Q: The target is a bacterial MPN domain-containing protein: MQVQEQEPFKLEVVSVRLVKDAPLFSDHKITSPQDAVKVVGDFLCEMDREVVCVINLKSDGTPINCNIVSIGAINQTIAEPRELFKSSILSNAAGMIMVHNHPSGELVPSRQDVLMTHRILELTELMGIRLADHVIVGGDNSQYFSFSEKKLLQYPSFSFTADYNELDFGKTAMVAEKGKAR

The starting binder is a nanobody: QVQLVETGGGLVQPGGSLRLSCTASGFIFSRYKMNWVRQAPGKGLEWLSRIMAIPRYKKYADSVKGRFTISRDNAKNTLYLQMNSLQPDDTAVYFCARSPRGKKDDTLNFDSWGQGTQVTVSS

Here is the predicted structure of the unmutated complex.
Amino acid sequence: MQVQEQEPFKLEVVSVRLVKDAPLFSDHKITSPQDAVKVVGDFLCEMDREVVCVINLKSDGTPINCNIVSIGAINQTIAEPRELFKSSILSNAAGMIMVHNHPSGELVPSRQDVLMTHRILELTELMGIRLADHVIVGGDNSQYFSFSEKKLLQYPSFSFTADYNELDFGKTAMVAEKGKAR
Amino acid sequence: QVQLVETGGGLVQPGGSLRLSCTASGFIFSRYKMNWVRQAPGKGLEWLSRIMAIPRYKKYADSVKGRFTISRDNAKNTLYLQMNSLQPDDTAVYFCARSPRGKKDDTLNFDSWGQGTQVTVSS
């Protein structure tokens, strides 16, 4: 039986980078929800649909950049963690602030807002990119809701035993050499 | 002192094009939303378009959507309105106007206005 030749799969070598848009400005390090709202609140309150801004921070609250994350309702797939964290990862951010608008002007978080915030809190522990706050804006931008100010950002417990004697490393796997016996 | 000066108005034939400019001074231009508004003879003010501090975010009135394009050059402190497919109903004085910061701008409540430039569309 003859073996037919098959075309190889092509692996493009790519580079990954952030592309700059027009800048926003902050007169201060971003260490409070009000600081974040002064940067993105006017923009977000003009939107006729839900938009999420992610502000990427150094550990001292120095802003790195702002990423405007996709259009759509937060309870849709468009607010997936991989989209919210993408700019934070590429920026080597120490922390992030999420700010999103409610076009209705209602500032009370939805059930989906709460579930998304909880999921992001779990992931920040794993990724080493702290969620400093989640802020909701709307209406004339005269008020905001902050999860941090309401003491709603409580990191969940996560356990993994570091007791060395309880771990079982088993045997290492061998890499088989094609066409030879060892 | 805040100043807004419109230029580029004039007489144009139906179907023609015109580009308006608005030069700003006395404030940090890049931090403000900017607007175009017009007033036809004997009529009230009509809001036409807004551009955000982030220039790729723009809004248009239905009456001009697809024919007019707002843009800004923050390095030159200049706002633009490219007007295509002009019709006699577009005859008006055209104003640039600055939105106040910290408010959603759903009305003609602008805190600074230019003196306007006349656009006349006639055979």
């Amino acid at each position: 039986m003859q073996v037919q030749e098959q075309e190889p799969f092509k692996l493009e070598v790519v580079s990954v980078r952030l592309v700059k848009d027009a800048p926003l400005f902050s007169d201060h390090k971003i260490t409070s929800p009000q600081d974040a709202v002064k940067v993105v609140g006017d923009f977000l309150c003009e939107m006729d649909r839900e938009v999420v801004c992610v502000i990427n921070l150094k550990s001292d609250g120095t802003p790195i950049n702002c990423n405007i994350v996709s259009i759509g309702a937060i309870n849709q797939t468009i607010a997936e963690p991989r989209e919210l964290f993408k700019s934070s990862i590429l920026s080597n951010a120490a922390g992030m602030i999420m700010v999103h608008n409610h076009p209705s002007g209602e500032l009370v978080p939805s059930r989906q807002d709460v579930l998304m915030t909880h999921r992001i809190l779990e992931l920040t522990e794993l990724m080493g990119i702290r969620l400093a706050d989640h802020v909701i804006v709307g209406g004339d931008n005269s008020q905001y809701f902050s999860f941090s100010e309401k003491k709603l950002l409580q990191y969940p417990s996560f356990s993994f035993t570091a007791d060395y004697n309880e771990l079982d490393f088993g045997k290492t796997a061998m890499v088989a050499e094609k066409g030879k016996a060892r | 002192q805040v100043q807004l000066v419109e230029t580029g108005g004039g007489l144009v034939q139906p179907g023609g094009s015109l580009r308006l400019s608005c030069t700003a001074s006395g404030f940090i231009f890049s931090r403000y939303k900017m607007n175009w508004v017009r007033q036809a003879p004997g009529k009230g003010l009509e809001w036409l378009s807004r551009i955000m501090a982030i220039p790729r975010y723009k809004k248009y009135a239905d009456s001009v959507k697809g024919r007019f394009t707002i843009s800004r050059d923050n390095a030159k402190n200049t706002l633009y309105l490219q007007m295509n497919s002009l019709q006699p109903d577009d005859t008006a004085v055209y104003f640039c106007a600055r939105s106040p910061r910290g408010k959603k701008d759903d009305t003609l409540n602008f805190d600074s206005w230019g003196q306007g430039t006349q656009v006349t569309v006639s055979s």

Where is the site?

A: On the target, it spans helical residues Asp42, Phe43, Cys45 and Glu46, strand residue Ile68, and loops carrying Asp21 to Phe25, Asp27, Met47 and Gly139 to Asn141. Numbering is sequential along each chain, not by an antibody scheme. Every structure and outcome here is predicted by computation, not measured. The starting nanobody cannot be placed reliably on the target, so its contacts are unknown.

Q: Take Ile54Gly, in the binder's CDR2: better binder, worse binder or equivalent?

A: Worse, by prediction, and the placement stays uncertain. Glycine removes a hydrophobic side chain and loosens the backbone, and either could matter.

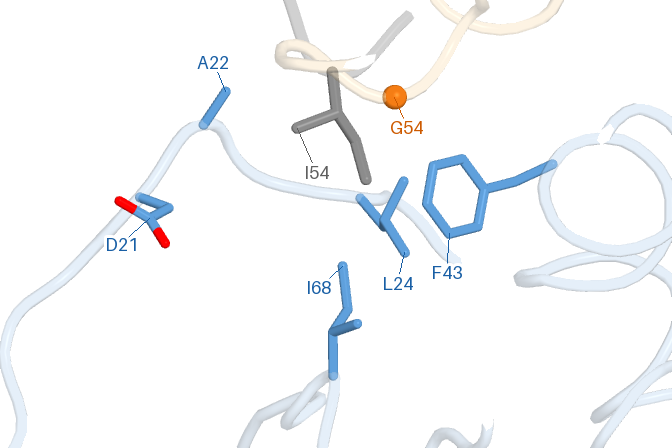
Ile54Gly, with the old side chain gray, the new residue orange, and target residues including Leu24, Phe43 and Ile68 blue. Dashes in these pictures mark polar contacts in a single prediction; the text goes by what most predictions agree on, which may be fewer bonds.

Q: Is Ile54Val tolerated without loss of affinity?

A: No, predicted affinity falls, again without a reliable pose. Valine keeps the branching but is one carbon smaller, which suggests that size matters here.

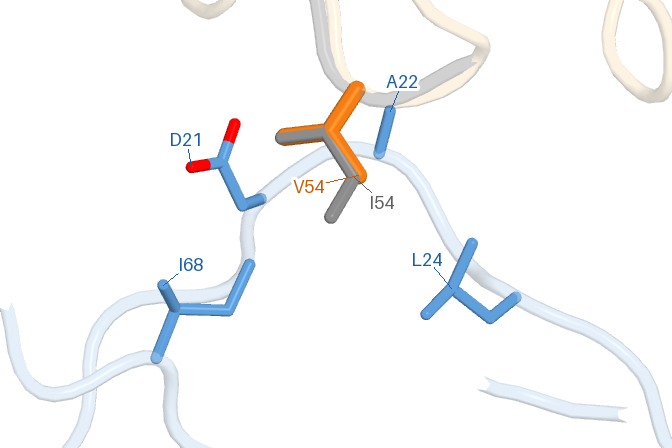
Ile54Val, with target Asp21, Ala22, Leu24 and Ile68.

Q: Is the CDR2 variant Tyr57Trp an improvement over the start?

A: No, it is a predicted step backward. The larger ring or missing hydroxyl may be responsible, but there are no dependable contacts to tell.

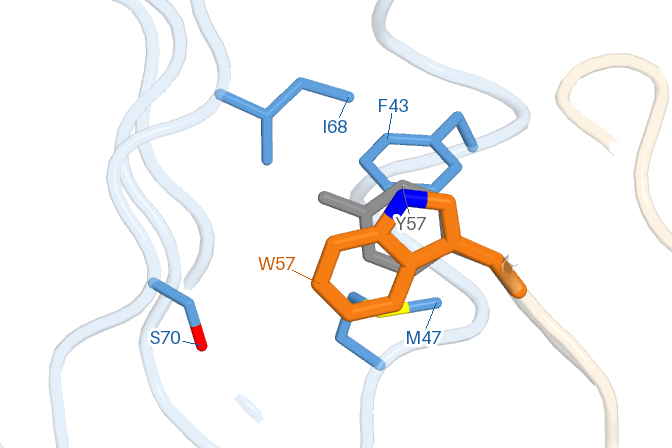
Tyr57Trp, with target Phe43, Met47, Ile68 and Ser70.

Q: Would you keep or drop Arg31Asn, in CDR1?

A: Drop it; modelled binding suffers. The pose remains unsettled, though losing a positive charge is plausibly costly against so acidic a site.

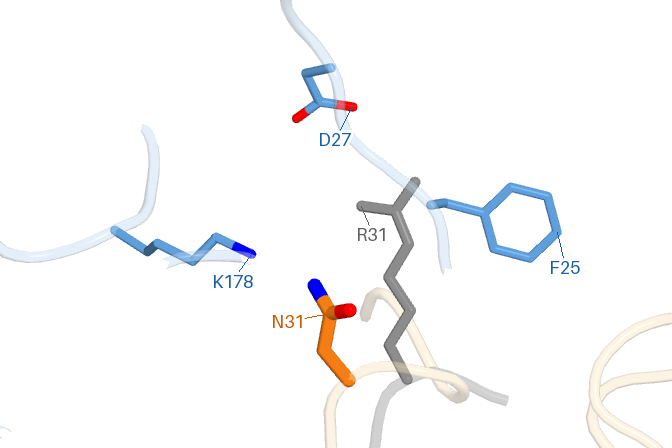
Arg31Asn, with target Phe25, Asp27 and Lys178.

Q: How does Gly102Asp, in CDR3, compare: better, worse or equivalent?

A: About equivalent in the prediction, so the start remains the best design so far. The aspartate makes no consistent contact with the target, which may be why little changes.

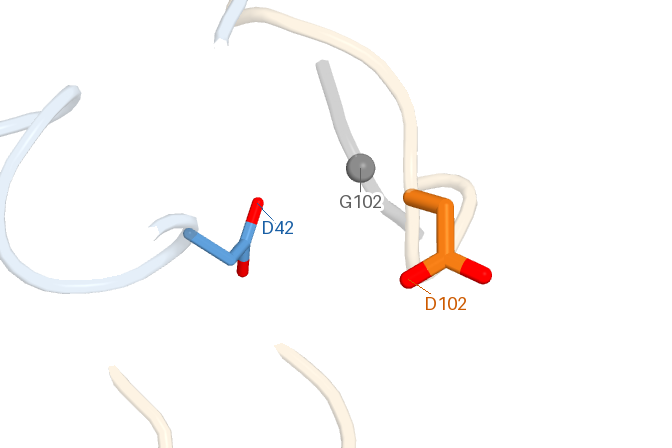
Gly102Asp, with target Asp42.

Q: Does CDR2 tolerate Pro55Ala?

A: No, affinity is expected to drop. Proline may help hold the loop's shape, although without a trustworthy pose that is only a guess.

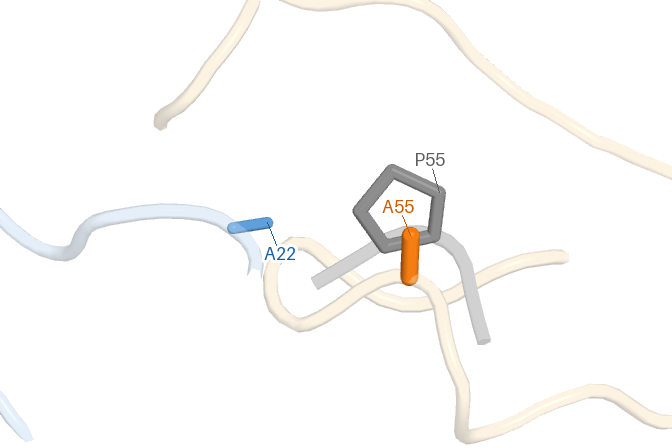
Pro55Ala, with target Ala22.

Q: Does Ile54Tyr, in the same loop, improve on the start?

A: No, predicted binding is weaker and the placement still unclear. With glycine, valine and tyrosine all behind isoleucine, the position seems to prefer its particular size and shape.

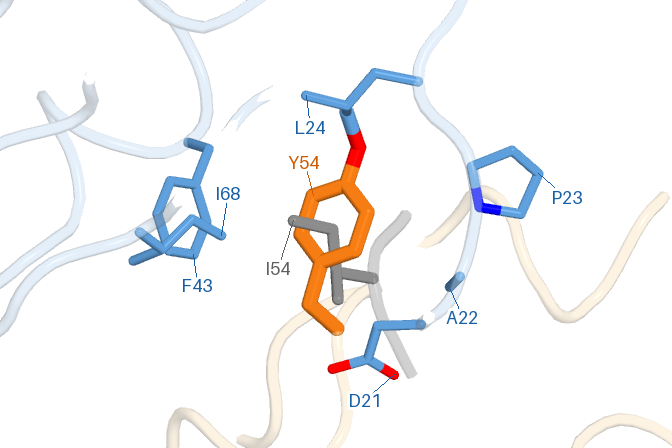
Ile54Tyr, with target Asp21 to Leu24, Phe43 and Ile68.

Q: Would you keep or drop Asp105Pro, in CDR3?

A: Keep it; predicted binding improves greatly, making this the best design so far. The nanobody now has a defined pose, yet Pro105 only grazes target Glu46, too little to explain the gain. Removing a negative charge near an acidic surface may help, as may stiffening the loop.

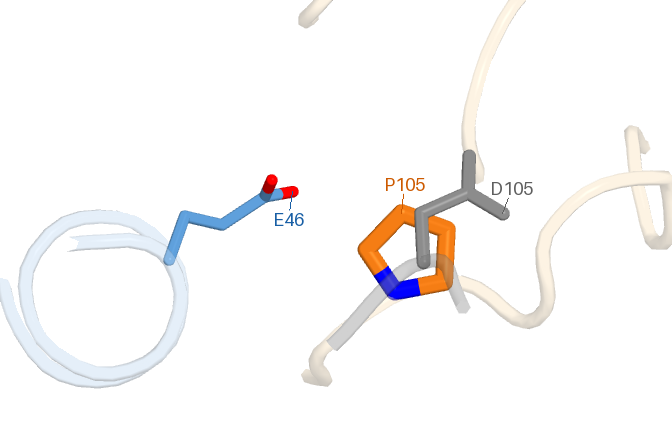
Asp105Pro, with target Glu46.

Q: In that design, Lys33 of CDR1 lies against target Glu46 and forms a salt bridge with it. Is Lys33Tyr better, worse or equivalent?

A: Far worse, by prediction, so lysine stays. The variant can no longer be placed with confidence. A neutral, bulky ring cannot replace the charge pair, which probably anchors the interface.

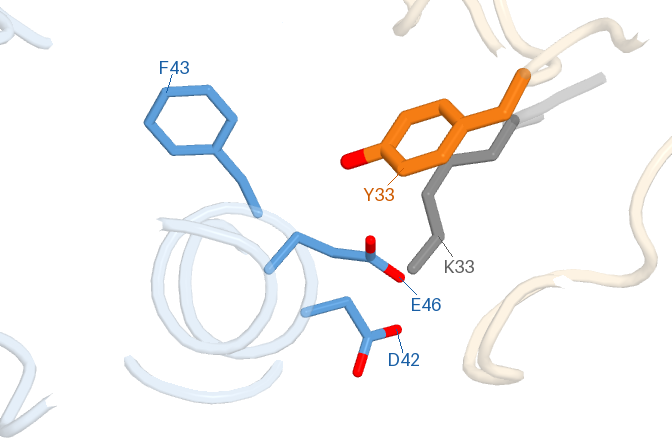
Lys33Tyr, with target Asp42, Phe43 and Glu46.

Q: Ser30 of CDR1 just brushes target Phe25. Is Ser30Glu tolerated?

A: Yes, and computed affinity even improves, so the edit is carried forward. Glu30 packs against Phe25, while binder Pro55 loses its contact with target Ala22. The longer side chain probably offers the ring more surface than serine can.

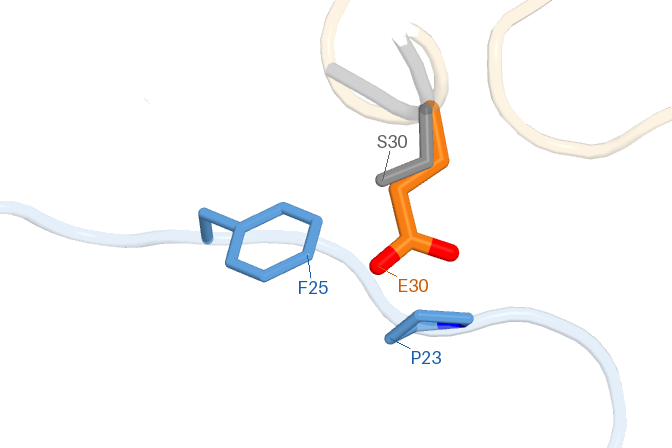
Ser30Glu, with target Pro23 and Phe25.

Q: Ala53 of CDR2 makes only glancing contact with target Ala22 and Leu24. Does Ala53Gln improve on Ser30Glu/Asp105Pro?

A: Yes, it is a predicted improvement and joins those edits. Gln53 hydrogen-bonds to target Asp42, and binder Ile54 gains packing against target Ile68. The amide's ability to reach a polar partner likely helps, perhaps along with that neighboring contact.

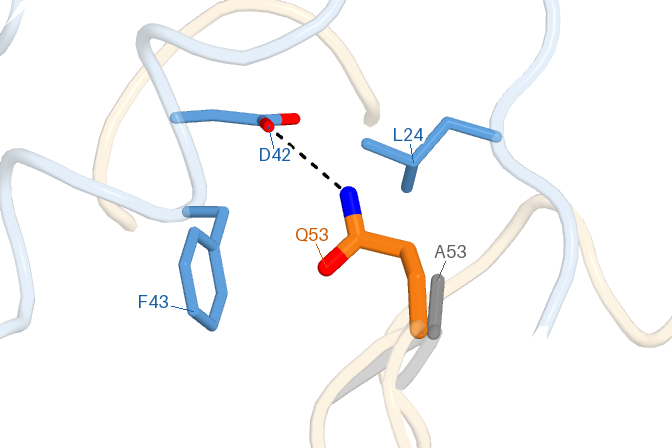
Ala53Gln, with target Leu24, Asp42 and Phe43.

Q: Lys59 of CDR2 rests on target Glu46, forming a salt bridge to its side chain and a hydrogen bond to its backbone. Would you keep or drop Lys59Asn?

A: Drop it; binding suffers in the model. Asn59 scarcely reaches Glu46, and although binder Pro55 regains target Ala22, that does not compensate. Asparagine apparently lacks the length and charge this position needs.

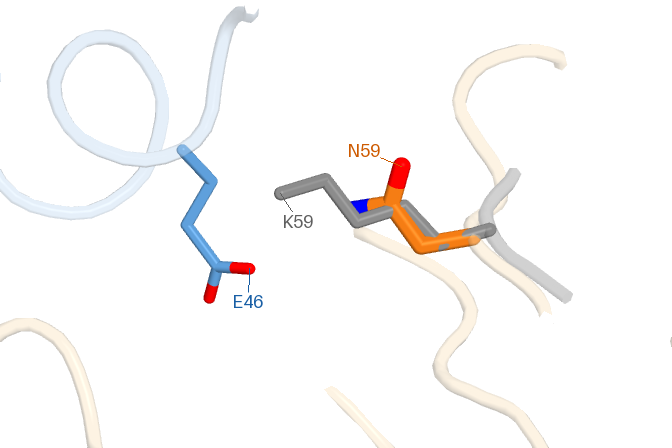
Lys59Asn, with target Glu46.

Q: Met52 of CDR2 sits against target Phe43 and Glu46. Is Met52Asn better, worse or equivalent?

A: Much worse in predicted binding, so methionine stays. Asn52 keeps only the Phe43 contact. Binder Ile54 also loses target Ile68, binder Tyr57 loses target Met47, and binder Lys59 loses its salt bridge to Glu46. The long, nonpolar methionine seems to seat the whole loop.

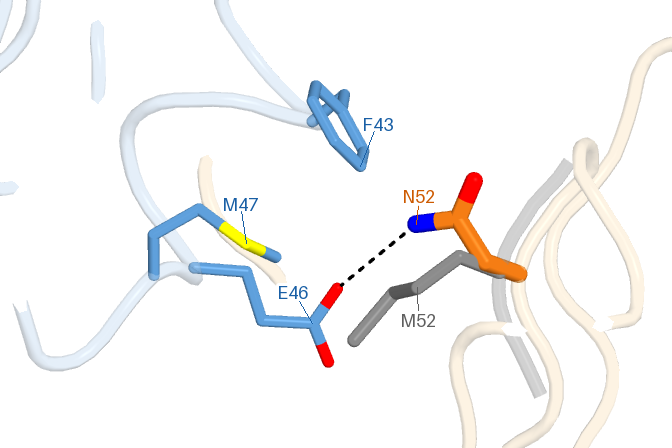
Met52Asn, with target Phe43, Glu46 and Met47.

Q: Lys104 of CDR3 contacts target Cys45, Glu46 and Asp140. Is Lys104Gly tolerated without loss of affinity?

A: Yes, and predicted affinity rises, making this the best design so far. Gly104 forms a backbone-to-backbone hydrogen bond with Asp140, and binder Pro105 now packs against Cys45. Shedding the side chain may let the loop fit more closely, outweighing the lost charge.

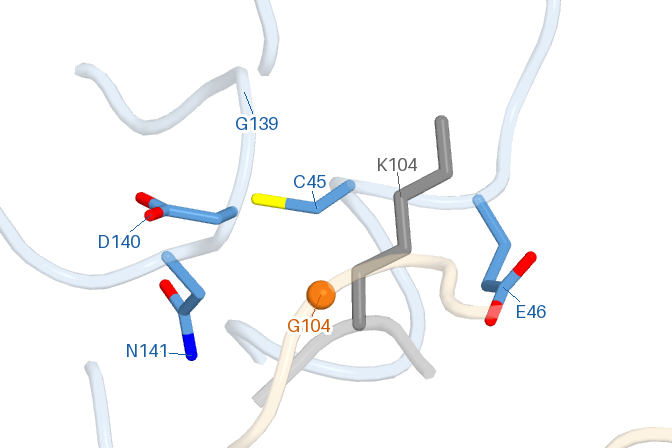
Lys104Gly, with target Cys45, Glu46 and Gly139 to Asn141.

Q: Arg31 of CDR1 now lies on target Phe25 and forms a salt bridge with target Asp27. Is Arg31Leu an improvement?

A: No, it is computed to be a step backward, so arginine stays. Leucine keeps the Phe25 packing but loses the salt bridge. Together with the asparagine variant, this suggests that the charge matters.

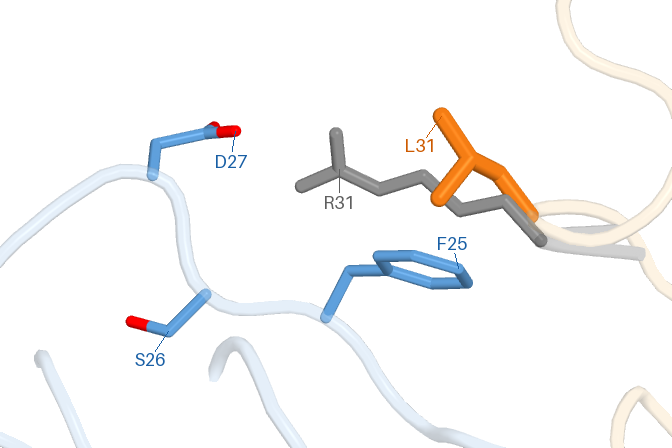
Arg31Leu, with target Phe25, Ser26 and Asp27.

Q: Which design is best overall?

A: Ser30Glu/Ala53Gln/Lys104Gly/Asp105Pro, which has a confidently modelled interface and is predicted to bind far better than the start. Its sequence is: QVQLVETGGGLVQPGGSLRLSCTASGFIFERYKMNWVRQAPGKGLEWLSRIMQIPRYKKYADSVKGRFTISRDNAKNTLYLQMNSLQPDDTAVYFCARSPRGKGPDTLNFDSWGQGTQVTVSS

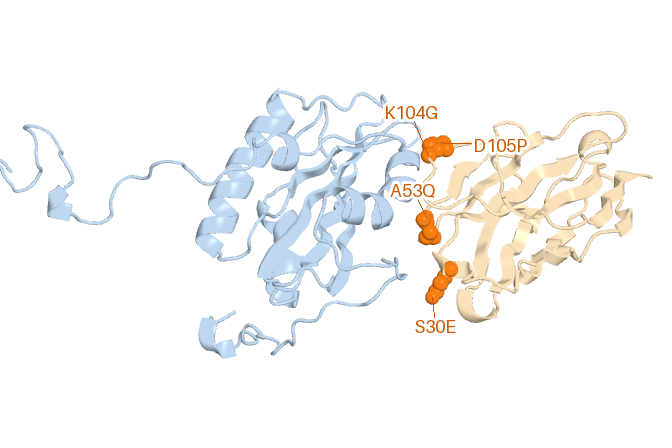
The whole final complex, with the target pale blue, the binder pale orange, and side chains that differ from the start as orange spheres.

Q: What does this target want from a binder?

A: The predictions favor long, positive side chains facing its acidic residues. Binder Lys33, Arg50 and Lys59 converge on target Glu46, while binder Arg31 and Arg56 pair with target Asp27 and Asp21, respectively. No variant tests Arg50 or Arg56.

They also favor hydrophobic packing from CDR2. Binder Met52, Ile54 and Tyr57 all meet target Phe43, and the latter two reach target Ile68. Around them, longer polar side chains do well: binder Glu30 against target Pro23 and Phe25, and binder Gln53 bonding to target Asp42. In CDR3, they favor compact residues, with Gly104 bonding through its backbone to target Asp140 and Pro105 resting on target Cys45 and Glu46.

The predictions argue against neutral replacements at binder positions 31, 33 and 59, a short polar residue at 52, resizing Ile54, alanine at 55, tryptophan at 57 and aspartate at 105. Net charge alone is a poor guide, since adding glutamate at 30 and removing lysine at 104 both improve predicted binding to this acidic site.